# Side-chain changes in a minibinder against an SseB N-terminal domain protein

Target, an SseB protein N-terminal domain-containing protein from Pseudomonadota (possibly one domain of it): MTATEARNELEAKILEAQEGRITSDDLLQTLMGSQVFMPVQDEKAPVLNVQRSTRAQPLVLSAEEGTPILVLFSSPERAKPFLVDYPGFTGGILESFKWVLQNMGSGYGIMLNPDSEVGFDMEPETVQDLIRQLADSETQH

Starting design, a 78-residue minibinder: SREAARILRALRELGYSEEEISARIRLPEDPEDEKWPVEVELSPEQRRRLRERFGIEVTKPLRFESYREYQRALRRLQ

The predicted pose of the binder on its target:
Amino acid sequence: MTATEARNELEAKILEAQEGRITSDDLLQTLMGSQVFMPVQDEKAPVLNVQRSTRAQPLVLSAEEGTPILVLFSSPERAKPFLVDYPGFTGGILESFKWVLQNMGSGYGIMLNPDSEVGFDMEPETVQDLIRQLADSETQH
Amino acid sequence: SREAARILRALRELGYSEEEISARIRLPEDPEDEKWPVEVELSPEQRRRLRERFGIEVTKPLRFESYREYQRALRRLQ
């Protein structure tokens, strides 16, 4: 059995990038068109769609010097073993990566699939560049 | 459910991609459990277009008993 097996297109591209078959920029553009799983800590049970669902608290860790790191996953299956250590995070949302960039502010890094062979990290500067790229594509002003 | 899957199919006919569909997932306490309940919340625009094009009125989130069921419904929309 292989030690690593891609479970969706995003994971397949991560493996291709690790093997040098595509560039980091190619991977990031794939991510821009991908759905991601964002663990959230929600005070209410997610029974109804309420206006405050967008205020759920994402899983944010601190890197050196206190830099916030947003934790994302390519699927809920990748999140489950990691979240064993974070008992307040019993679920999450599936949203486009673009939605995450539009709604999570700025000044943070991202870890995608931490502790996984199909993971990668983005520095805050990389995240900021993607935010700018998205803003430029969504507006002509 | 079959009704939820039918509505997802209608969304794809309207041109919504997989990443444009928002969902909430509850992780099971048992790591071996494969039943992850999924709720799909439709935006007001998505609901309006379903009503206008197909006569489908959606007033509650779409529910899938498991993430596997949800994925199966999405993949048929390829």

All structures and binding outcomes described here were computed, and none was measured.

The site centred on the target's G91–S96 strand. The binder's first strand and the following loop ran alongside it, with backbone hydrogen bonds from A23, I25 and L27 to target L94, G92 and T90, respectively. At one end, binder E18, E19 and I21 gathered around target Q35. Binder W36 lay against a target helix carrying P76, E77 and K80, while Y67 in the binder's third helix bridged target P76 and L94.

Each round started from the best design so far. Residues below belong to the binder unless marked as the target's.

## Round 1: L27A, D33P

Two loop changes, L27A and D33P, gave a predicted loss and were dropped. L27 had rested against target T90, and the D33 backbone had hydrogen-bonded to target K80. Alanine offers less hydrophobic surface and proline restricts a loop's shape. Either may have mattered, but the variant could not be placed reliably on the target.

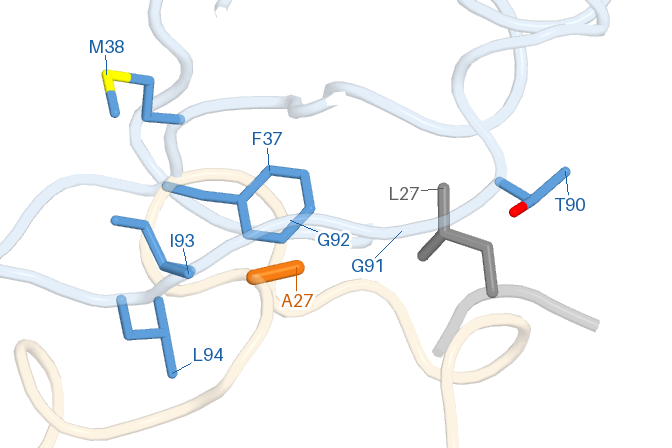
L27A overlaid on the earlier design's pose near target F37 and T90, with the old side chain gray, the new one orange and target residues blue. Dashes in these pictures mark polar contacts in a single prediction; the description keeps to bonds found in a majority of the models.

## Round 2: A23I, Y70T, R75V

A23I, Y70T and R75V were predicted to impair binding, so the starting design stayed. A23 in the strand and Y70 in the third helix had both touched target L94, while R75 had no lasting contact. Isoleucine may have crowded the paired strands, although the variant's binding mode was too uncertain to tell.

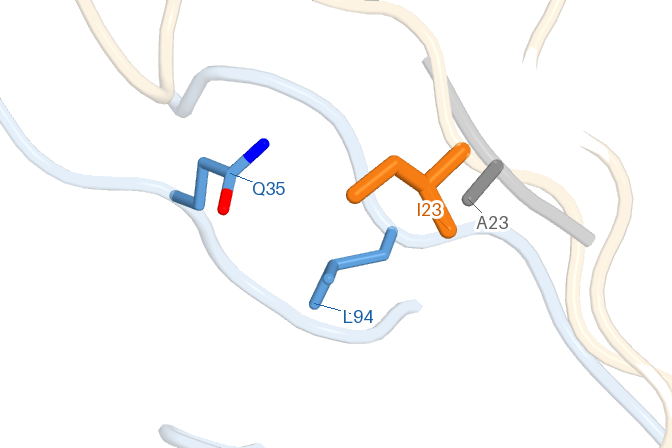
A23I beside target Q35 and L94.

## Round 3: S22I, E39I, E41M

The combination of S22I, E39I and E41M was expected to reduce affinity and was set aside. Isoleucine lacks the hydroxyl of S22, which had hydrogen-bonded to target E95. E39 and E41, in the second strand, had no consistent target partner. No dependable complex emerged, leaving the serine's bond as a plausible explanation only.

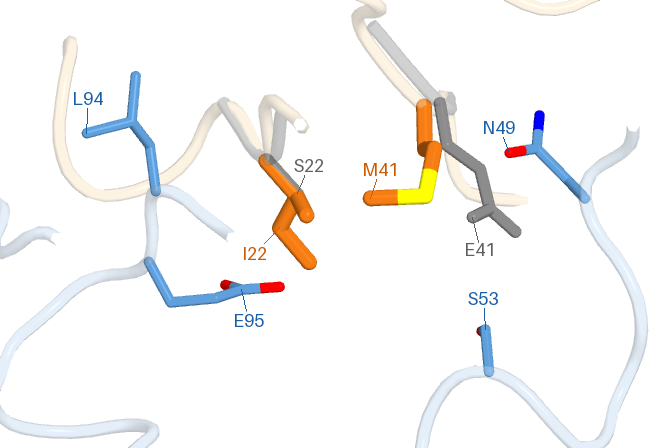
S22I and E41M overlaid on the earlier design's pose, with target N49, S53, L94 and E95.

## Round 4: I21F, R24K, Y67W

I21F, R24K and Y67W gave a predicted gain, and all were carried forward. W67 kept the tyrosine's contacts with target P76 and L94 and also lay against target E77, forming a hydrogen bond to it. An indole suits such a spot, offering a broad hydrophobic face and an NH donor.

In the strand, F21 kept the backbone bond to target Q35, and K24, like the arginine, only grazed the target. Elsewhere, L27 reached target F37 and E29 reached target T90, while E19 lost target S96 and Y70 lost target L94. W67 seemed the likeliest contributor, but it was not tested alone.

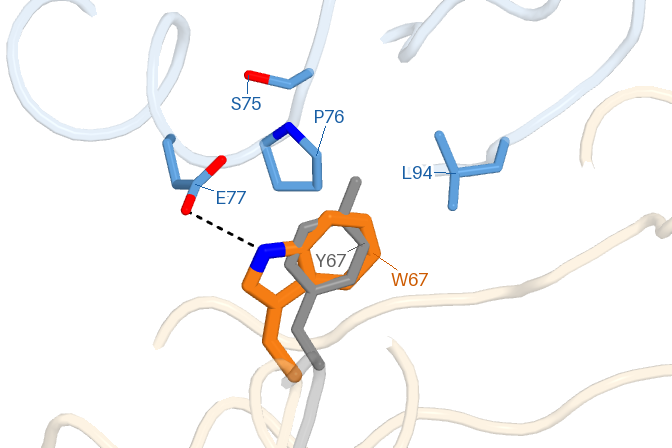
Y67W among target S75, P76, E77 and L94.

## Round 5: F21L, S22A, W67Y

A large predicted loss followed F21L, S22A and W67Y, which were discarded. The changes removed both the indole that had bonded to target E77 and the hydroxyl next to target E95, and the binder's placement became uncertain. Since the starting design had docked with Y67, that reversal was probably not the whole cause.

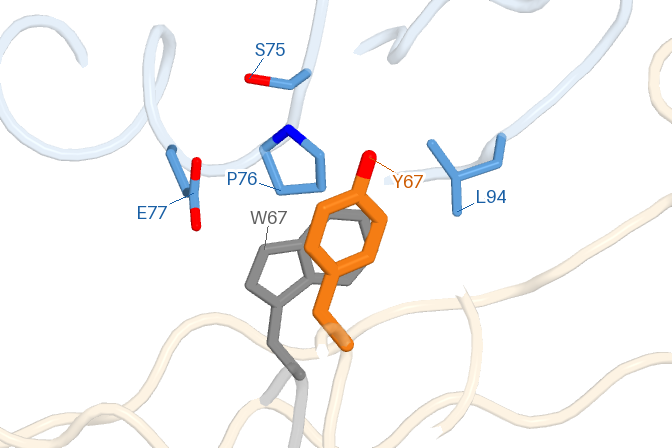
W67Y near target P76, E77 and L94.

## Round 6: R12L, A23V, L27F

R12L, A23V and L27F were predicted to improve binding, making this the best design so far. The leucine side chain at loop position 27 had touched target F37. Phenylalanine kept that contact and the backbone bond to target T90, and also fitted against target P76, K80, L83, T90 and G91. Its flat ring appeared to fill a largely hydrophobic hollow between the target's helix and strand.

V23 made the same contacts as alanine, and L12, in the first helix, stayed off the interface. I25 lost its contact with target L94, as did E29 with target T90. The contacts pointed to F27, though its share of the gain was not isolated.

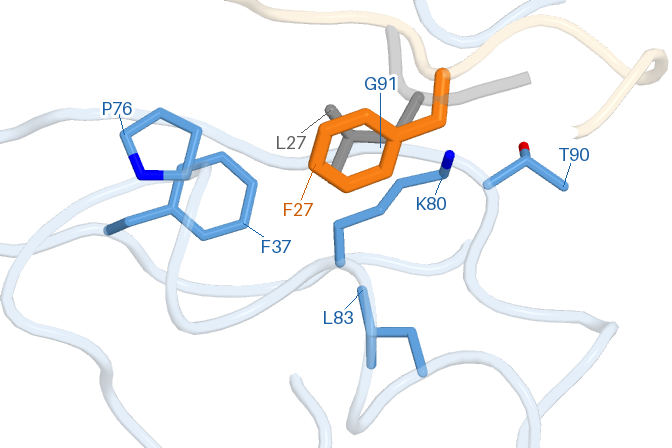
L27F among target F37, P76, K80, L83, T90 and G91.

## Round 7: K24L, I25Q, R26M

The strand changes K24L, I25Q and R26M were expected to reduce affinity sharply and were not kept. K24 and R26 had only skimmed the target, whereas I25 had sat against target F37 and P76. A polar glutamine probably suited that nonpolar patch poorly, but there was no trustworthy complex in which to check.

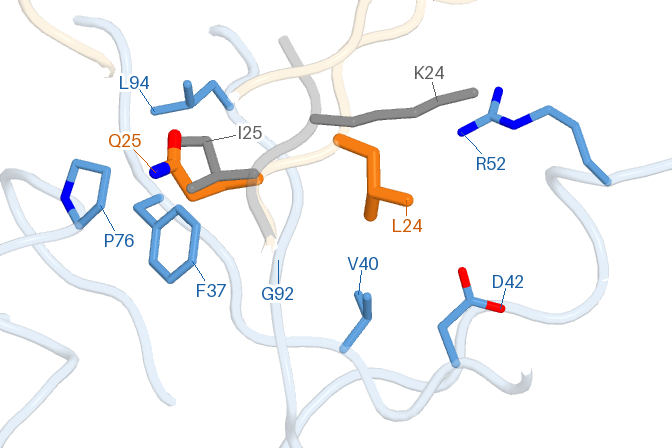
I25Q and K24L with target F37, V40, P76 and L94.

## Round 8: E19G, W36T

E19G and W36T, both in loops, brought a large predicted loss and were rejected. E19 had leaned on target Q35, and W36 had covered target P76, E77 and K80. Glycine has no side chain and threonine cannot span what an indole does, which may explain why the binder found no well-defined position.

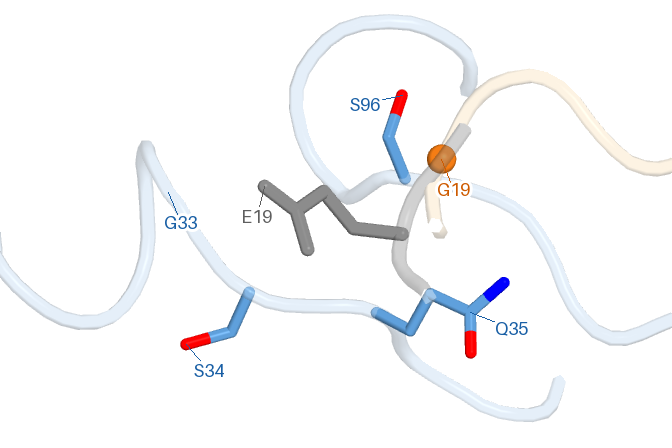
E19G near target G33, S34, Q35 and S96.

## Round 9: E19S, V23Y, W36E

E19S, V23Y and W36E were predicted to impair binding severely, and the round 6 design remained. The modelled complex was unreliable, and several causes were possible. Tyrosine may have been too bulky beside target L94, serine shortened the reach toward target Q35, and glutamate replaced an aromatic ring with a negative charge near target E77.

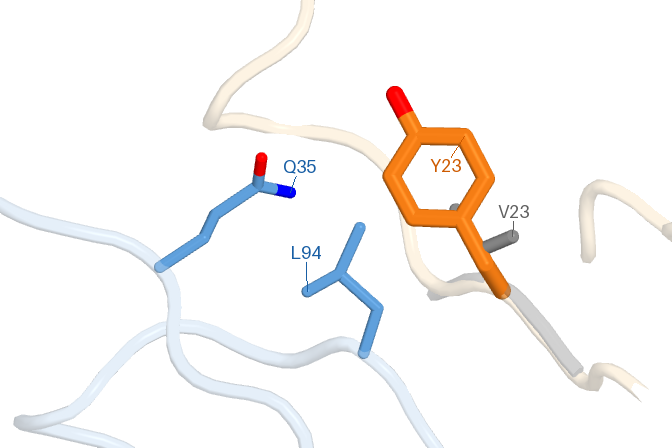
V23Y beside target Q35 and L94.

## Round 10: E19F, Q71W

Pairing E19F with Q71W produced a large predicted loss, so neither was retained. F19 touched target S34 and S96 as well as target Q35. In the third helix, Q71 had brushed target E77, while W71 had no persistent partner. These contacts did not explain the loss.

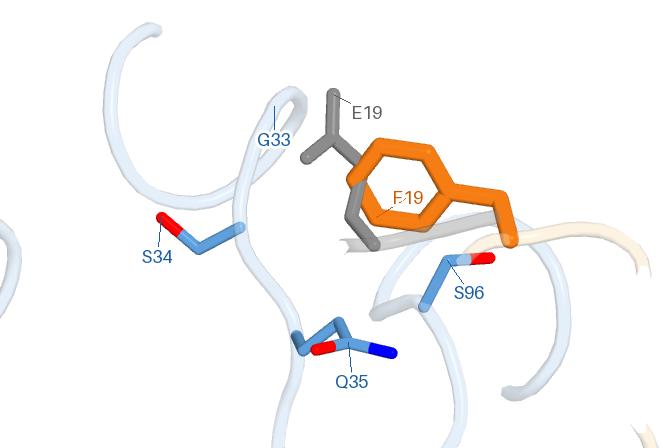
E19F near target S34, Q35 and S96.

## Round 11: V23A, K24W

V23A and K24W were expected to enhance affinity, and both were adopted. K24 had made only glancing contacts, including with target G92 and I93. W24 settled against target V40 and I93, two aliphatic residues that suit a large ring better than a charged amine. Restoring A23 preserved the backbone bond and side-chain contact with target L94. The new hydrophobic contact was thus the more likely source of the gain, though the changes were not separated.

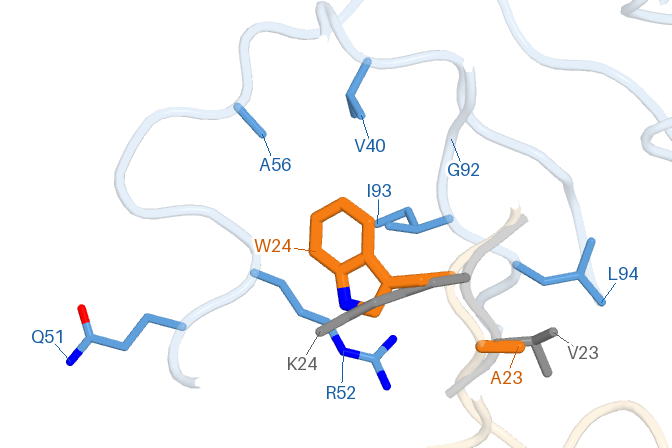
K24W and V23A with target V40, A56, I93 and L94.

## Round 12: E19H, S22K, A23E

With E19H, S22K and A23E, the predicted loss was large, and the variant was dropped. H19 still met target Q35. K22 lay against target E95 but lacked the serine's hydrogen bond. E23 kept its contacts with target L94 and added a hydrogen bond to target Q35. That bond may not have repaid the lost one or the cost of putting a carboxylate beside a leucine.

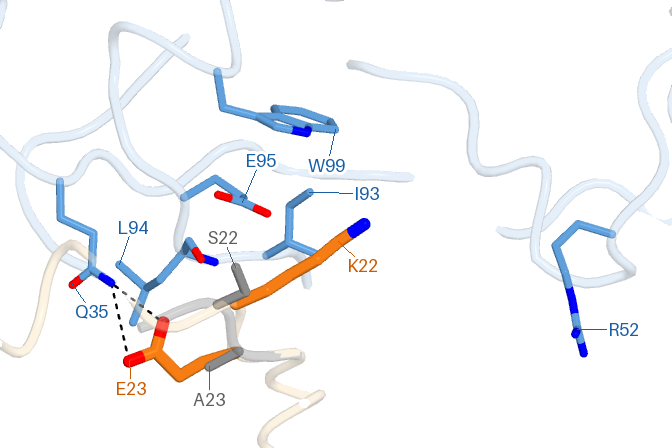
A23E and S22K with target Q35, L94, E95 and W99.

## Round 13: E19N, F21T, W36A

E19N, F21T and W36A were predicted to impair binding greatly and went no further. Alanine removed the ring that had covered the target helix, while the other changes altered residues facing target Q35. The docking was uncertain, as with the earlier W36 replacements, but each of those had also changed E19.

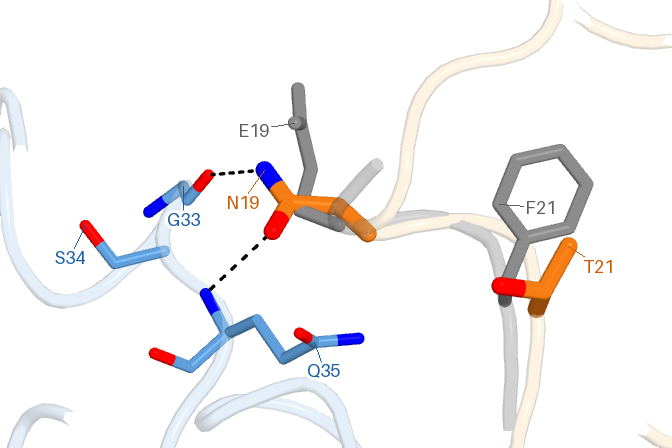
E19N and F21T near target G33, S34 and Q35.

## Round 14: E19T, S22R, I25T

A large predicted loss also ruled out E19T, S22R and I25T. T19 shifted from target Q35 to target S34 and S96, and E18 gained contact with target Q35. R22 formed a salt bridge with target E95 and reached target W99. T25 kept its backbone bond and its contacts with target F37 and P76, but lost target L94, which I25 had regained in the best design so far. A smaller, more polar residue on that patch may have outweighed the salt bridge.

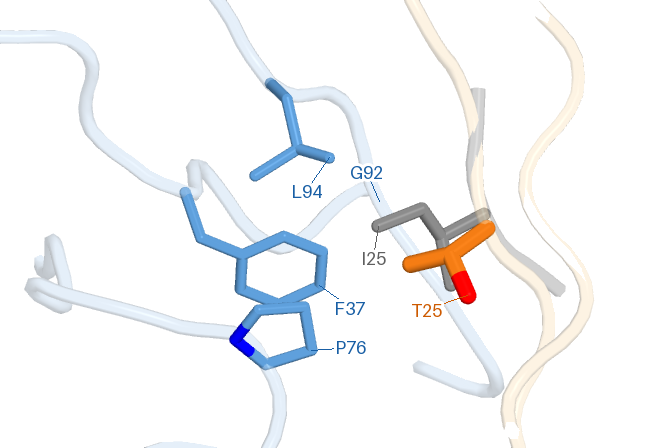
I25T among target F37, P76, G92 and L94.

## Round 15: E19G, I25F, W36K

Affinity was expected to fall steeply with E19G, I25F and W36K, and none was kept. G19 hardly reached the target, and K36 held none of the tryptophan's helix contacts. F25, like T25, lost target L94, suggesting that shape mattered here as well as hydrophobicity. New contacts elsewhere, including a hydrogen bond from Y70 to target Q35, did not compensate.

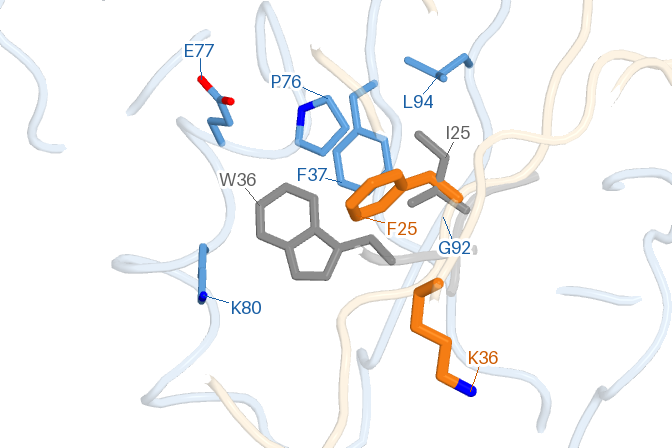
I25F and W36K with target F37, P76, E77, K80 and L94.

## Round 16: S22G, W24Y, W36E

S22G, W24Y and W36E led to a large predicted loss, leaving the round 11 design in place. Glycine removed the hydroxyl beside target E95 and may have loosened the strand. Tyrosine offered target V40 and I93 a smaller ring, and glutamate again risked repulsion from target E77. Without a credible complex, these effects could not be told apart.

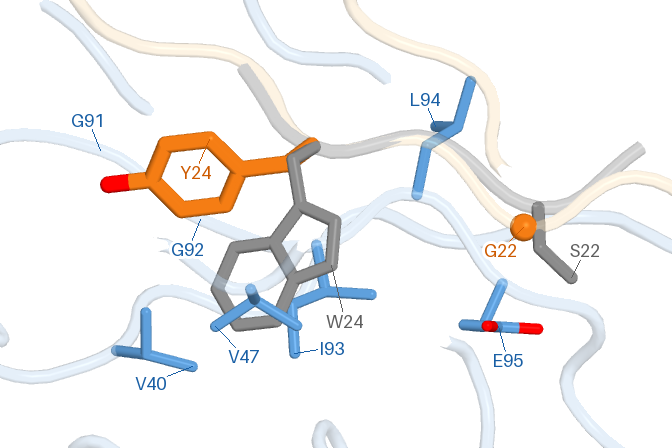
W24Y and S22G with target V40, I93 and E95.

## Round 17: E18P, R26F, F27W

E18P, R26F and F27W were predicted to impair binding strongly and were discarded. P18 lost the loop's backbone bond to target Q35, while F26 remained as peripheral as the arginine. W27 kept most of the phenylalanine's contacts but lost target P76. The larger ring may have fitted the hollow less well, or proline may have distorted the loop.

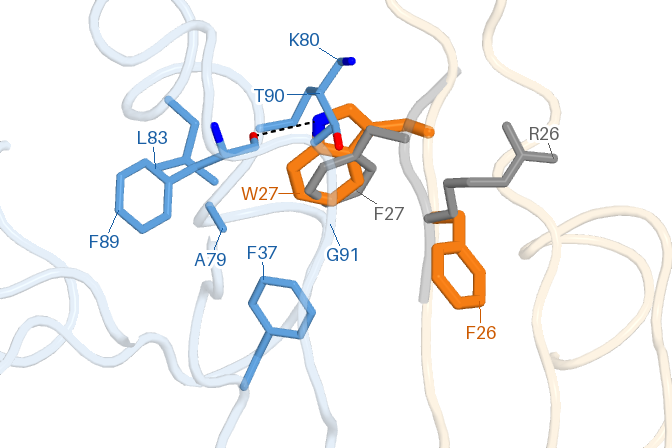
F27W and R26F with target F37, K80, L83, T90 and G91.

## Round 18: F21V, A23V, Y70L

F21V, A23V and Y70L gave a large predicted loss and were not adopted. V21 lost the backbone bond to target Q35, L70 lost the tyrosine's faint contact with target L94, and W67 no longer lay against target E77. V23 kept its contacts and had been tolerated in round 6, so the changes at 21 and 70 were the likelier causes.

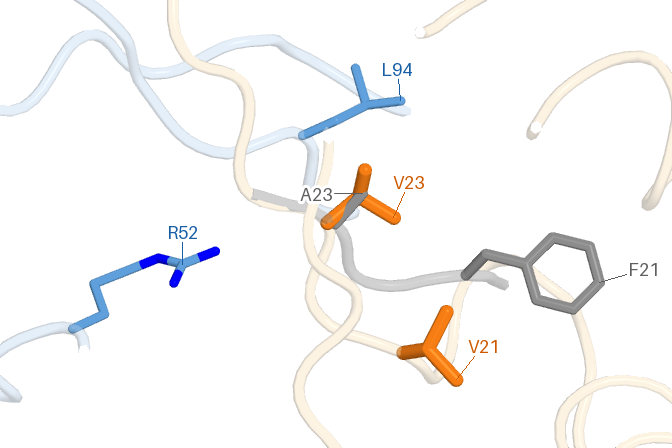
A23V and F21V with target R52 and L94.

## The final design: R12L, I21F, R24W, L27F, Y67W

The round 11 design was the best overall, with a large predicted gain over the start.

Final sequence: SREAARILRALLELGYSEEEFSAWIRFPEDPEDEKWPVEVELSPEQRRRLRERFGIEVTKPLRFESWREYQRALRRLQ

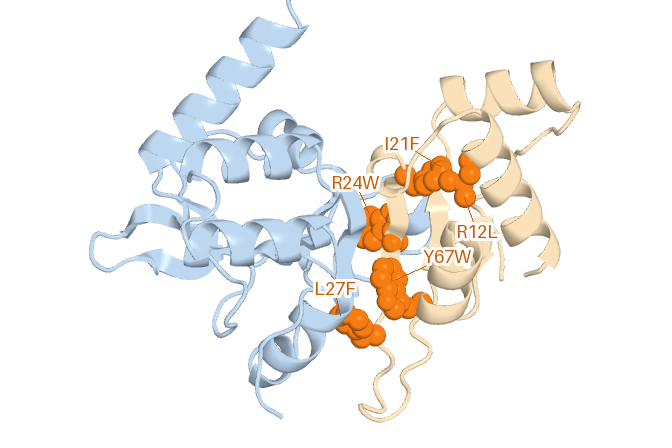
The final complex, with the target pale blue, the binder pale orange and side chains that differ from the start as orange spheres.

## What this target wants from a binder

The predictions favored a binder whose backbone paired with target L94, G92 and T90 through positions 23, 25 and 27. Along that stretch, they preferred serine at 22 for target E95, a small residue at 23 against target L94, tryptophan at 24 over target V40 and I93, and isoleucine at 25 between target F37, P76 and L94. Phenylalanine at 27 suited the hollow beside target L83, and tryptophans at 36 and 67 covered the helix around target P76 and E77. E18, E19 and F21 held the other end at target Q35.

The predictions disfavored variants that replaced E19, S22, I25 or W36, put a bulky or charged residue at 23, or lost a backbone bond to target Q35. Because changes always came in groups, these cautions are inferences about individual positions. The designs that advanced added aromatic contact with hydrophobic parts of the target while keeping the strand's hydrogen bonds.